Engineer: The target is a KTSC domain-containing protein from Weissella: MEWIPVVSSNLNAIYYDAADSTIYINFKNGTAYAYPNTSIELFNDLLSAPSKGQFHHLYIKHLPYRRIS

The starting antibody Fv, numbered sequentially along its heavy (H:) and light (L:) chains, is: VH: QVQLQQSGPELEKPGASVKISCKASGYTFTNYVFNWVKQSHGKSLEWIGLINAGSGYTSYNQKFRGKATLTVDKSSSTAYMDLLSLTSEDSAVYFCARFDPRSMSLAYWGSGTPVTVSS VL: DIELTQSPAIMSASPGEKVTMTCSASSSVNYMHWYQQKSGTSPKRWIYDTSKLASGVPGRFSGSGSGNSYSLTISSVEAEDDATYYCQQFDNLKSTFGSGTKVEIK

Modelled complex:
Amino acid sequence: MEWIPVVSSNLNAIYYDAADSTIYINFKNGTAYAYPNTSIELFNDLLSAPSKGQFHHLYIKHLPYRRIS
Amino acid sequence: QVQLQQSGPELEKPGASVKISCKASGYTFTNYVFNWVKQSHGKSLEWIGLINAGSGYTSYNQKFRGKATLTVDKSSSTAYMDLLSLTSEDSAVYFCARFDPRSMSLAYWGSGTPVTVSS
Amino acid sequence: DIELTQSPAIMSASPGEKVTMTCSASSSVNYMHWYQQKSGTSPKRWIYDTSKLASGVPGRFSGSGSGNSYSLTISSVEAEDDATYYCQQFDNLKSTFGSGTKVEIK
């Protein structure tokens, strides 16, 4: 799993696994989450967003998830 | 191609309510975050609030809490704004606009819905 | 709760002149967006992420700034640039607009 570091007040790194269609987010508080059934387009939008914390809150936080750490 | 089609002009009396619609054409309505913007004649733009069409999450300008209520109807791909207890100060053009998720800028705008509250 | 103050409120320019308008934020922000609105029409995204031109925007437009101070510059104004320009930011899940700069081309 190759995490992409990001500049954010809340997010530390993000990753997309095309094989399982899942966005992974690592937060600065040490937690990490998997969001299955998400598109590469949504991930690219997250990657490009000027505030990834706001993007997560608006577009991702309410999606189905599982905690992975 | 994303297009936002707003409902037509409204003429209302003080104390009435009005519901303005913003119908999205295109692919994935539930991925959209809709913003609403007020512009009184000869005045600047005022942000009213936003709604995530998929989750129903809303964020409001404090000034418009109790005045505006944002909703969506997924089956018709339409975002709505209700304006309550109309006064002459609510006379304005109301725009819906959609975020570009990559920038959080308002890349797509409806044509606006004029609302006139008669005195 | 960020306030955006645009300056000047109104300016006049002759074709070919360079004009610059500013947008001052009450708290530091990371980006600024700009919209052009002509009378009787919807606003159009003009500049986003501080310096990126929206599709179809002429190259004579540029944006710059950081922190509390952002600007939009037209290197050589043309008659079609007669419009009001608004800055806008989105922070803490809320958006605000500046009061606008009206550019009148003589």

Analyst: Every structure and binding outcome here is a prediction, with no measurement behind it.

Engineer: The first mutant has S to R at position H:55 and F to W at L:90. The serine rests against target H62, while the phenylalanine touches target Q54 and L58 and hydrogen-bonds to Q54 through its backbone. True or false: the pair costs some binding.

Analyst: True, predicted binding is lost, and the starting design remains the incumbent. No reliable pose emerges. The two larger side chains may crowd the interface, but their effects can't be separated.

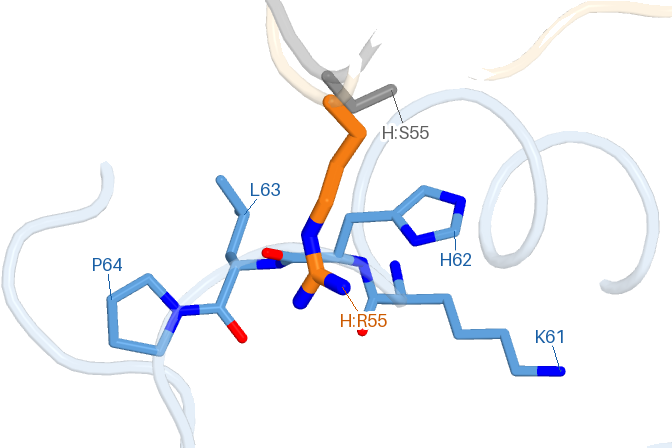
S to R at H:55, overlaid on the earlier pose near target K61, H62, L63 and P64, with the old side chain gray, the new one orange and target residues blue. These views use one predicted model apiece and draw its polar contacts as dashes; the discussion ignores those that don't recur across predictions.

Engineer: H:55 aside, take L to T at position L:93. This leucine contacts target Q54, H57 and L58, and its backbone bonds to Q54. Does the modelled complex tighten or loosen?

Analyst: It loosens, and the mutant can't be placed with confidence. Threonine is shorter and more polar, so it probably covers that patch less well than leucine.

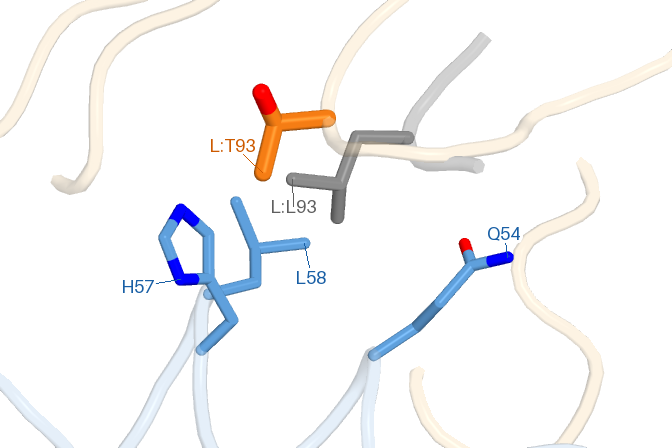
L to T at L:93, with target Q54, H57 and L58.

Engineer: Give me a call on S to T at position H:103, where the serine only grazes target P50: keep, cut, or indifferent?

Analyst: Indifferent; predicted binding is flat, so the serine stays. Threonine grazes P50 too, and its extra methyl group apparently finds little to touch.

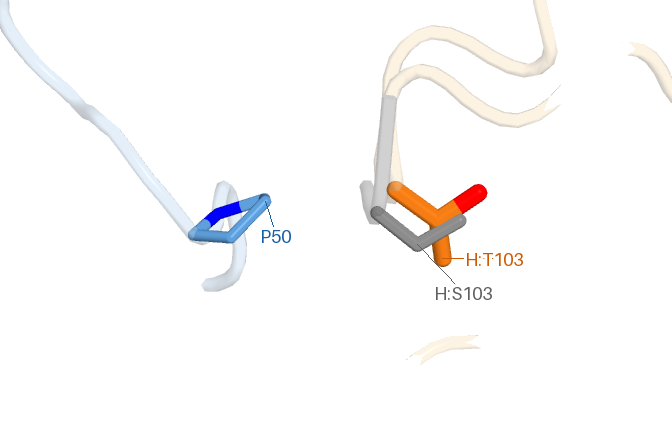
S to T at H:103, beside target P50.

Engineer: Next are L to W at position H:50 and F to N at L:90. Both original residues lie against target L58, and L:F90 also meets target Q54. Does this disrupt association?

Analyst: Yes, association is predicted to suffer, and there is no trustworthy pose to inspect. Tryptophan could overfill the space around L58, or asparagine could leave it short of nonpolar cover.

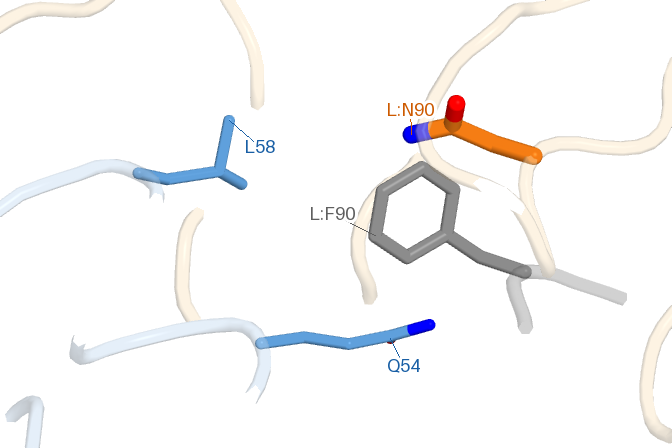
F to N at L:90, with target Q54 and L58.

Engineer: Now S to R at position H:55, which touches target H62, comes with F to H at L:90, which touches target Q54 and L58. Is this an improvement over the incumbent?

Analyst: No, it's a predicted step backward, with the binding geometry uncertain. Histidine keeps a ring but is more polar, which may suit L58 poorly. The arginine, though, appears in two losing mutants and could be responsible instead.

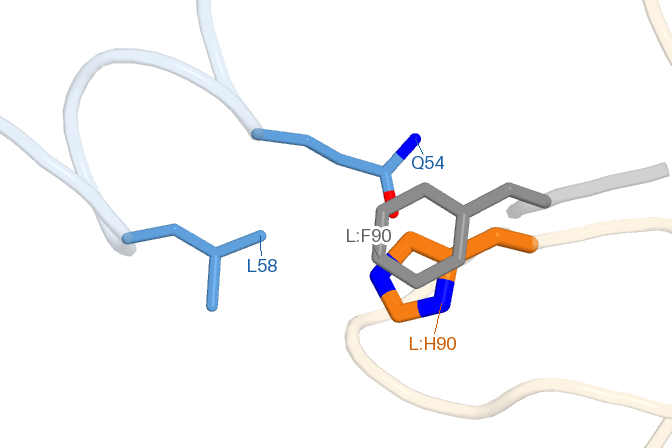
F to H at L:90, with target Q54 and L58.

Engineer: Consider R to S at position H:102 and Y to P at L:31. The arginine forms a salt bridge with target D45 and touches target S48, and the tyrosine sits on target P50. True or false: this costs binding.

Analyst: False; it gains predicted binding and becomes the incumbent. H:S102 still touches D45, without the salt bridge or the S48 contact, and L:P31 still meets P50. Proline's compact, rigid ring may suit that spot well enough to offset the loss, but the contacts don't explain the gain.

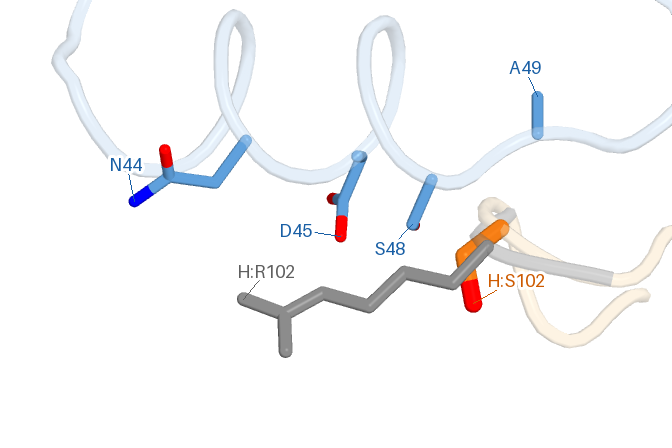
R to S at H:102, with target N44, D45, S48 and A49.

Engineer: On that background, take N to Y at position H:52. The asparagine hydrogen-bonds to the backbone of target L58. Tighter or looser in the model?

Analyst: Much looser, with no dependable pose. A bond to backbone demands the right distance and angle, and a bulky tyrosine probably can't reproduce either.

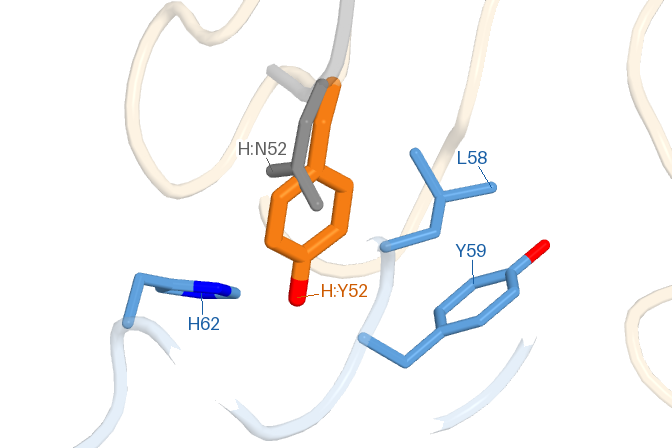
N to Y at H:52, with target L58, Y59 and H62.

Engineer: What about N to E at position H:52, replacing the same bonding asparagine, plus S to R at H:102, where serine touches target D45? Keep, cut, or indifferent?

Analyst: Cut; predicted binding worsens sharply, and the placement is again uncertain. Glutamate's charged side chain can't donate a hydrogen bond to a backbone carbonyl as asparagine can. Given the tyrosine result, H:52 is the likelier cause, though this mutant doesn't isolate it.

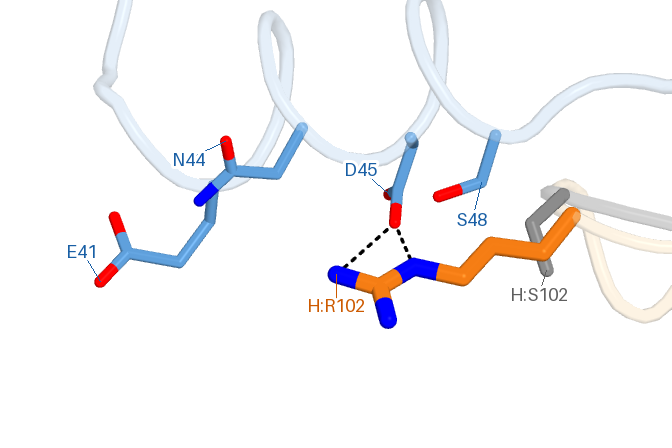
S to R at H:102, with target E41, N44, D45 and S48.

Engineer: Now pair S to R at position H:102 with M to F at H:104. In the incumbent, the serine touches target D45, and the methionine touches target Q54 and F55. Is association disrupted?

Analyst: No, it's promoted in the prediction, and both mutations carry forward. H:R102 regains the D45 salt bridge and reaches target N44 and S48. H:F104 keeps Q54 and F55 and adds target P50 and L58, although L:F90 loses its backbone bond to Q54. The broad ring plausibly fills a nonpolar patch while arginine pairs with the acid, and either could drive the gain.

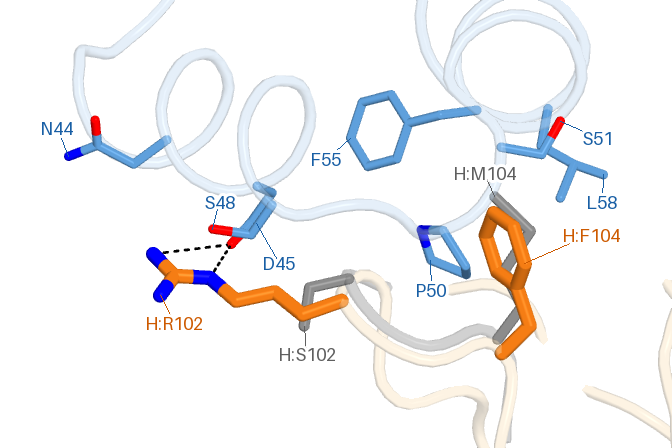
M to F at H:104 and S to R at H:102, with target N44, D45, S48, P50, F55 and L58.

Engineer: Next come S to Y at position H:55 and P to V at L:31. The serine now hydrogen-bonds to target H62 as well as touching it, and the proline rests on target P50. Does this beat the incumbent?

Analyst: No, it's a large step backward in predicted binding. H:Y55 still touches H62, but its hydrogen bond goes to the backbone of target H57, and L:V31 makes no lasting contact. Bulk beside H62, the lost P50 contact, or both may be responsible.

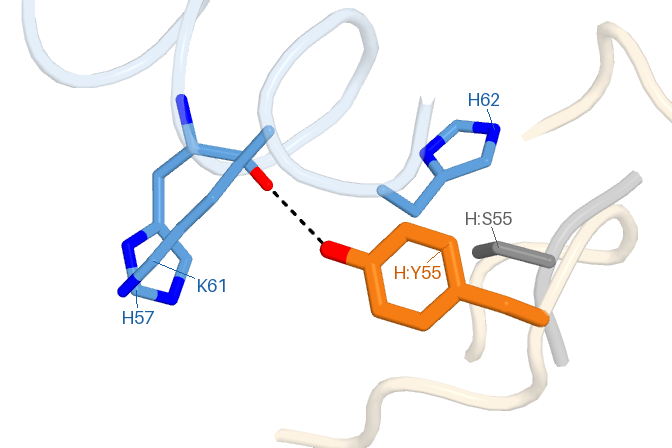
S to Y at H:55, with target H57, K61 and H62.

Engineer: Take Y to F at position H:57 and F to L at L:90. The tyrosine hydrogen-bonds to target H57 and lies against it and target L58. The phenylalanine touches target Q54 and L58. True or false: binding drops.

Analyst: False; predicted binding is retained, and the incumbent stands. H:F57 touches target H57 and H62, and L:L90 touches only Q54. The hydroxyl's bond and two contacts with L58 appear dispensable here, though a gain at one position could mask a loss at the other.

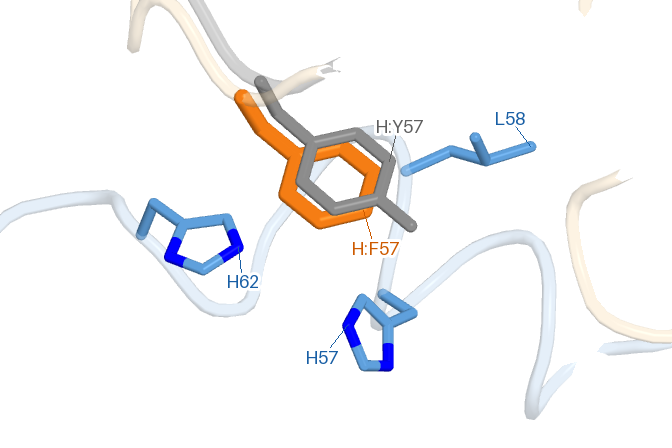
Y to F at H:57, with target H57, L58 and H62.

Engineer: Y to F at position H:57 returns, with F to Y at H:29, Y to I at H:32 and D to E at L:91. H:Y57 has the contacts just described, H:F29 and H:Y32 have no stable ones, and L:D91 brushes target Q54. Does the modelled complex tighten or loosen?

Analyst: It tightens, and all four join the incumbent. H:F57 contacts target H57, L58 and H62, and L:F90 recovers its backbone bond to Q54. H:Y29 just reaches target D45, H:I32 makes no consistent contact, and L:E91 still brushes Q54. Wider ring packing may help, as may subtle loop reshaping, but no single mutation can take the credit.

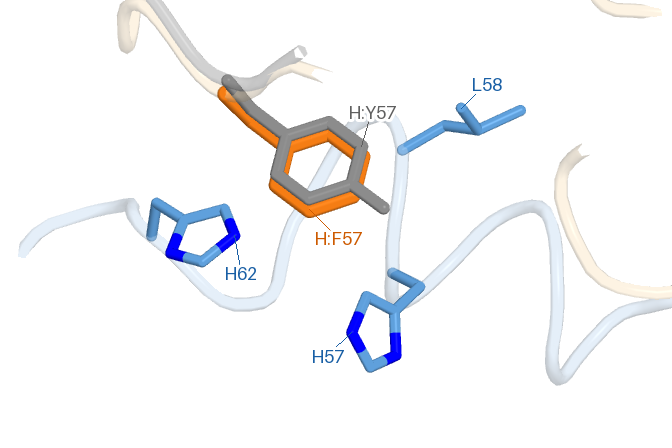
Y to F at H:57, beside target H57, L58 and H62.

Engineer: Your call on G to D at position H:54, where glycine has no regular contact with the target: keep, cut, or indifferent?

Analyst: Keep; predicted binding improves. H:D54 now lies against target H62, which H:F57 gives up, and H:N31 gains a hydrogen bond to the backbone of target Y59. A carboxylate is a plausible partner for histidine, although no salt bridge appears, so a small shift of the loops may also contribute.

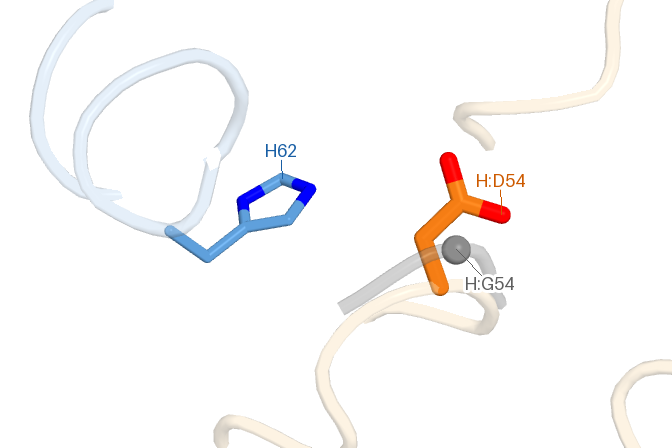
G to D at H:54, beside target H62.

Engineer: Then there are A to P at position H:53 and S to D at H:103. The alanine has no persistent contact, and the serine skims target P50. Do they disrupt association?

Analyst: Yes, severely, according to the prediction. Their own contacts are unchanged, but H:P101 loses target D45, and H:R102 loses target N44 and S48. Aspartate may displace that third heavy-chain loop by bringing negative charge near an acidic patch, which the tolerated threonine doesn't do. Alternatively, proline may strain the backbone next to H:N52.

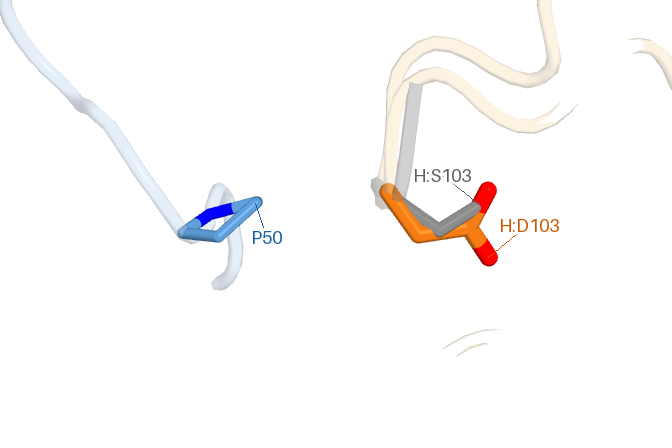
S to D at H:103, beside target P50.

Engineer: Is S to N at position H:55, where serine touches target H62, an improvement over the incumbent?

Analyst: No, predicted binding falls a long way. Asparagine still touches H62, but neighbouring H:D54 no longer does. This suggests there is room for only a small residue at H:55, which also fits the arginine and tyrosine mutants.

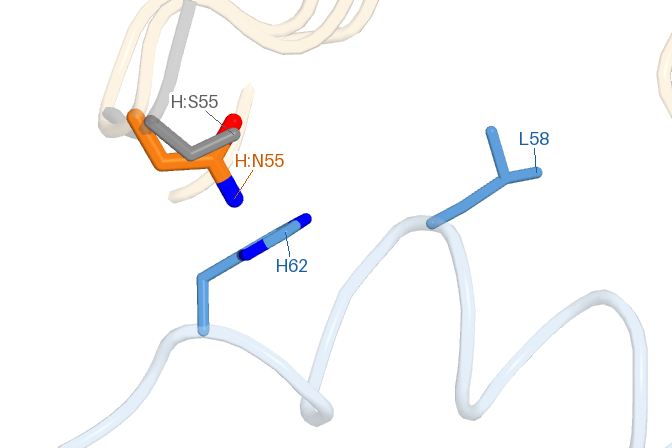
S to N at H:55, with target L58 and H62.

Engineer: Which design comes out best overall?

Analyst: The incumbent that gains H:D54, which is predicted to bind far better than the start, with a confidently modelled interface. It differs from the start by H:Y29, H:I32, H:D54, H:F57, H:F104, L:P31 and L:E91. Its sequence is: VH: QVQLQQSGPELEKPGASVKISCKASGYTYTNIVFNWVKQSHGKSLEWIGLINADSGFTSYNQKFRGKATLTVDKSSSTAYMDLLSLTSEDSAVYFCARFDPRSFSLAYWGSGTPVTVSS VL: DIELTQSPAIMSASPGEKVTMTCSASSSVNPMHWYQQKSGTSPKRWIYDTSKLASGVPGRFSGSGSGNSYSLTISSVEAEDDATYYCQQFENLKSTFGSGTKVEIK

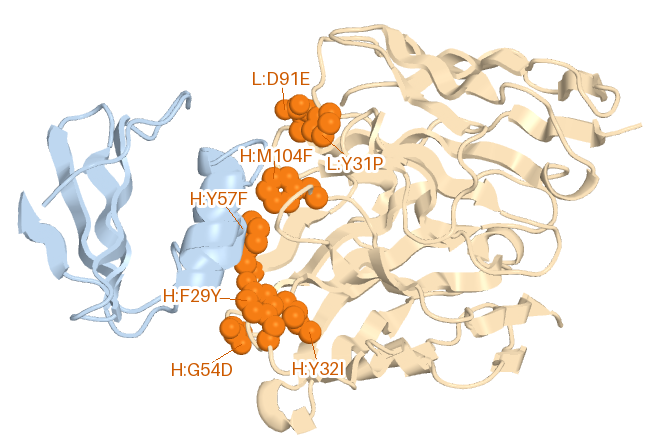
The whole final complex, with the target pale blue, the binder pale orange and side chains that differ from the start as orange spheres.

Engineer: So what does this target want from a binder?

Analyst: The predictions favor nonpolar cover over the target helix carrying Q54, F55, H57, L58 and Y59. Target L58 is central, surrounded by H:L50, H:F57, H:F99, H:F104, L:F90 and L:L93. H:V33 and H:P101 cover target Y59, while H:F104 and L:P31 meet target P50.

They also favor well-placed polar anchors. The amides of H:N52 and H:N31 suit the target backbone at L58 and Y59, and the backbones of L:F90, L:N92 and L:L93 hold target Q54. Beside target H62, they favor aspartate at H:54 with a small serine at H:55. H:R102 pairs with target D45, though that salt bridge's worth is never isolated.

They argue against replacing H:N52, enlarging H:S55 or putting threonine at L:93. Less certainly, since these mutations come in pairs, they discourage polar or oversized residues at L:90, tryptophan at H:50, valine at L:31, and proline at H:53 with aspartate at H:103.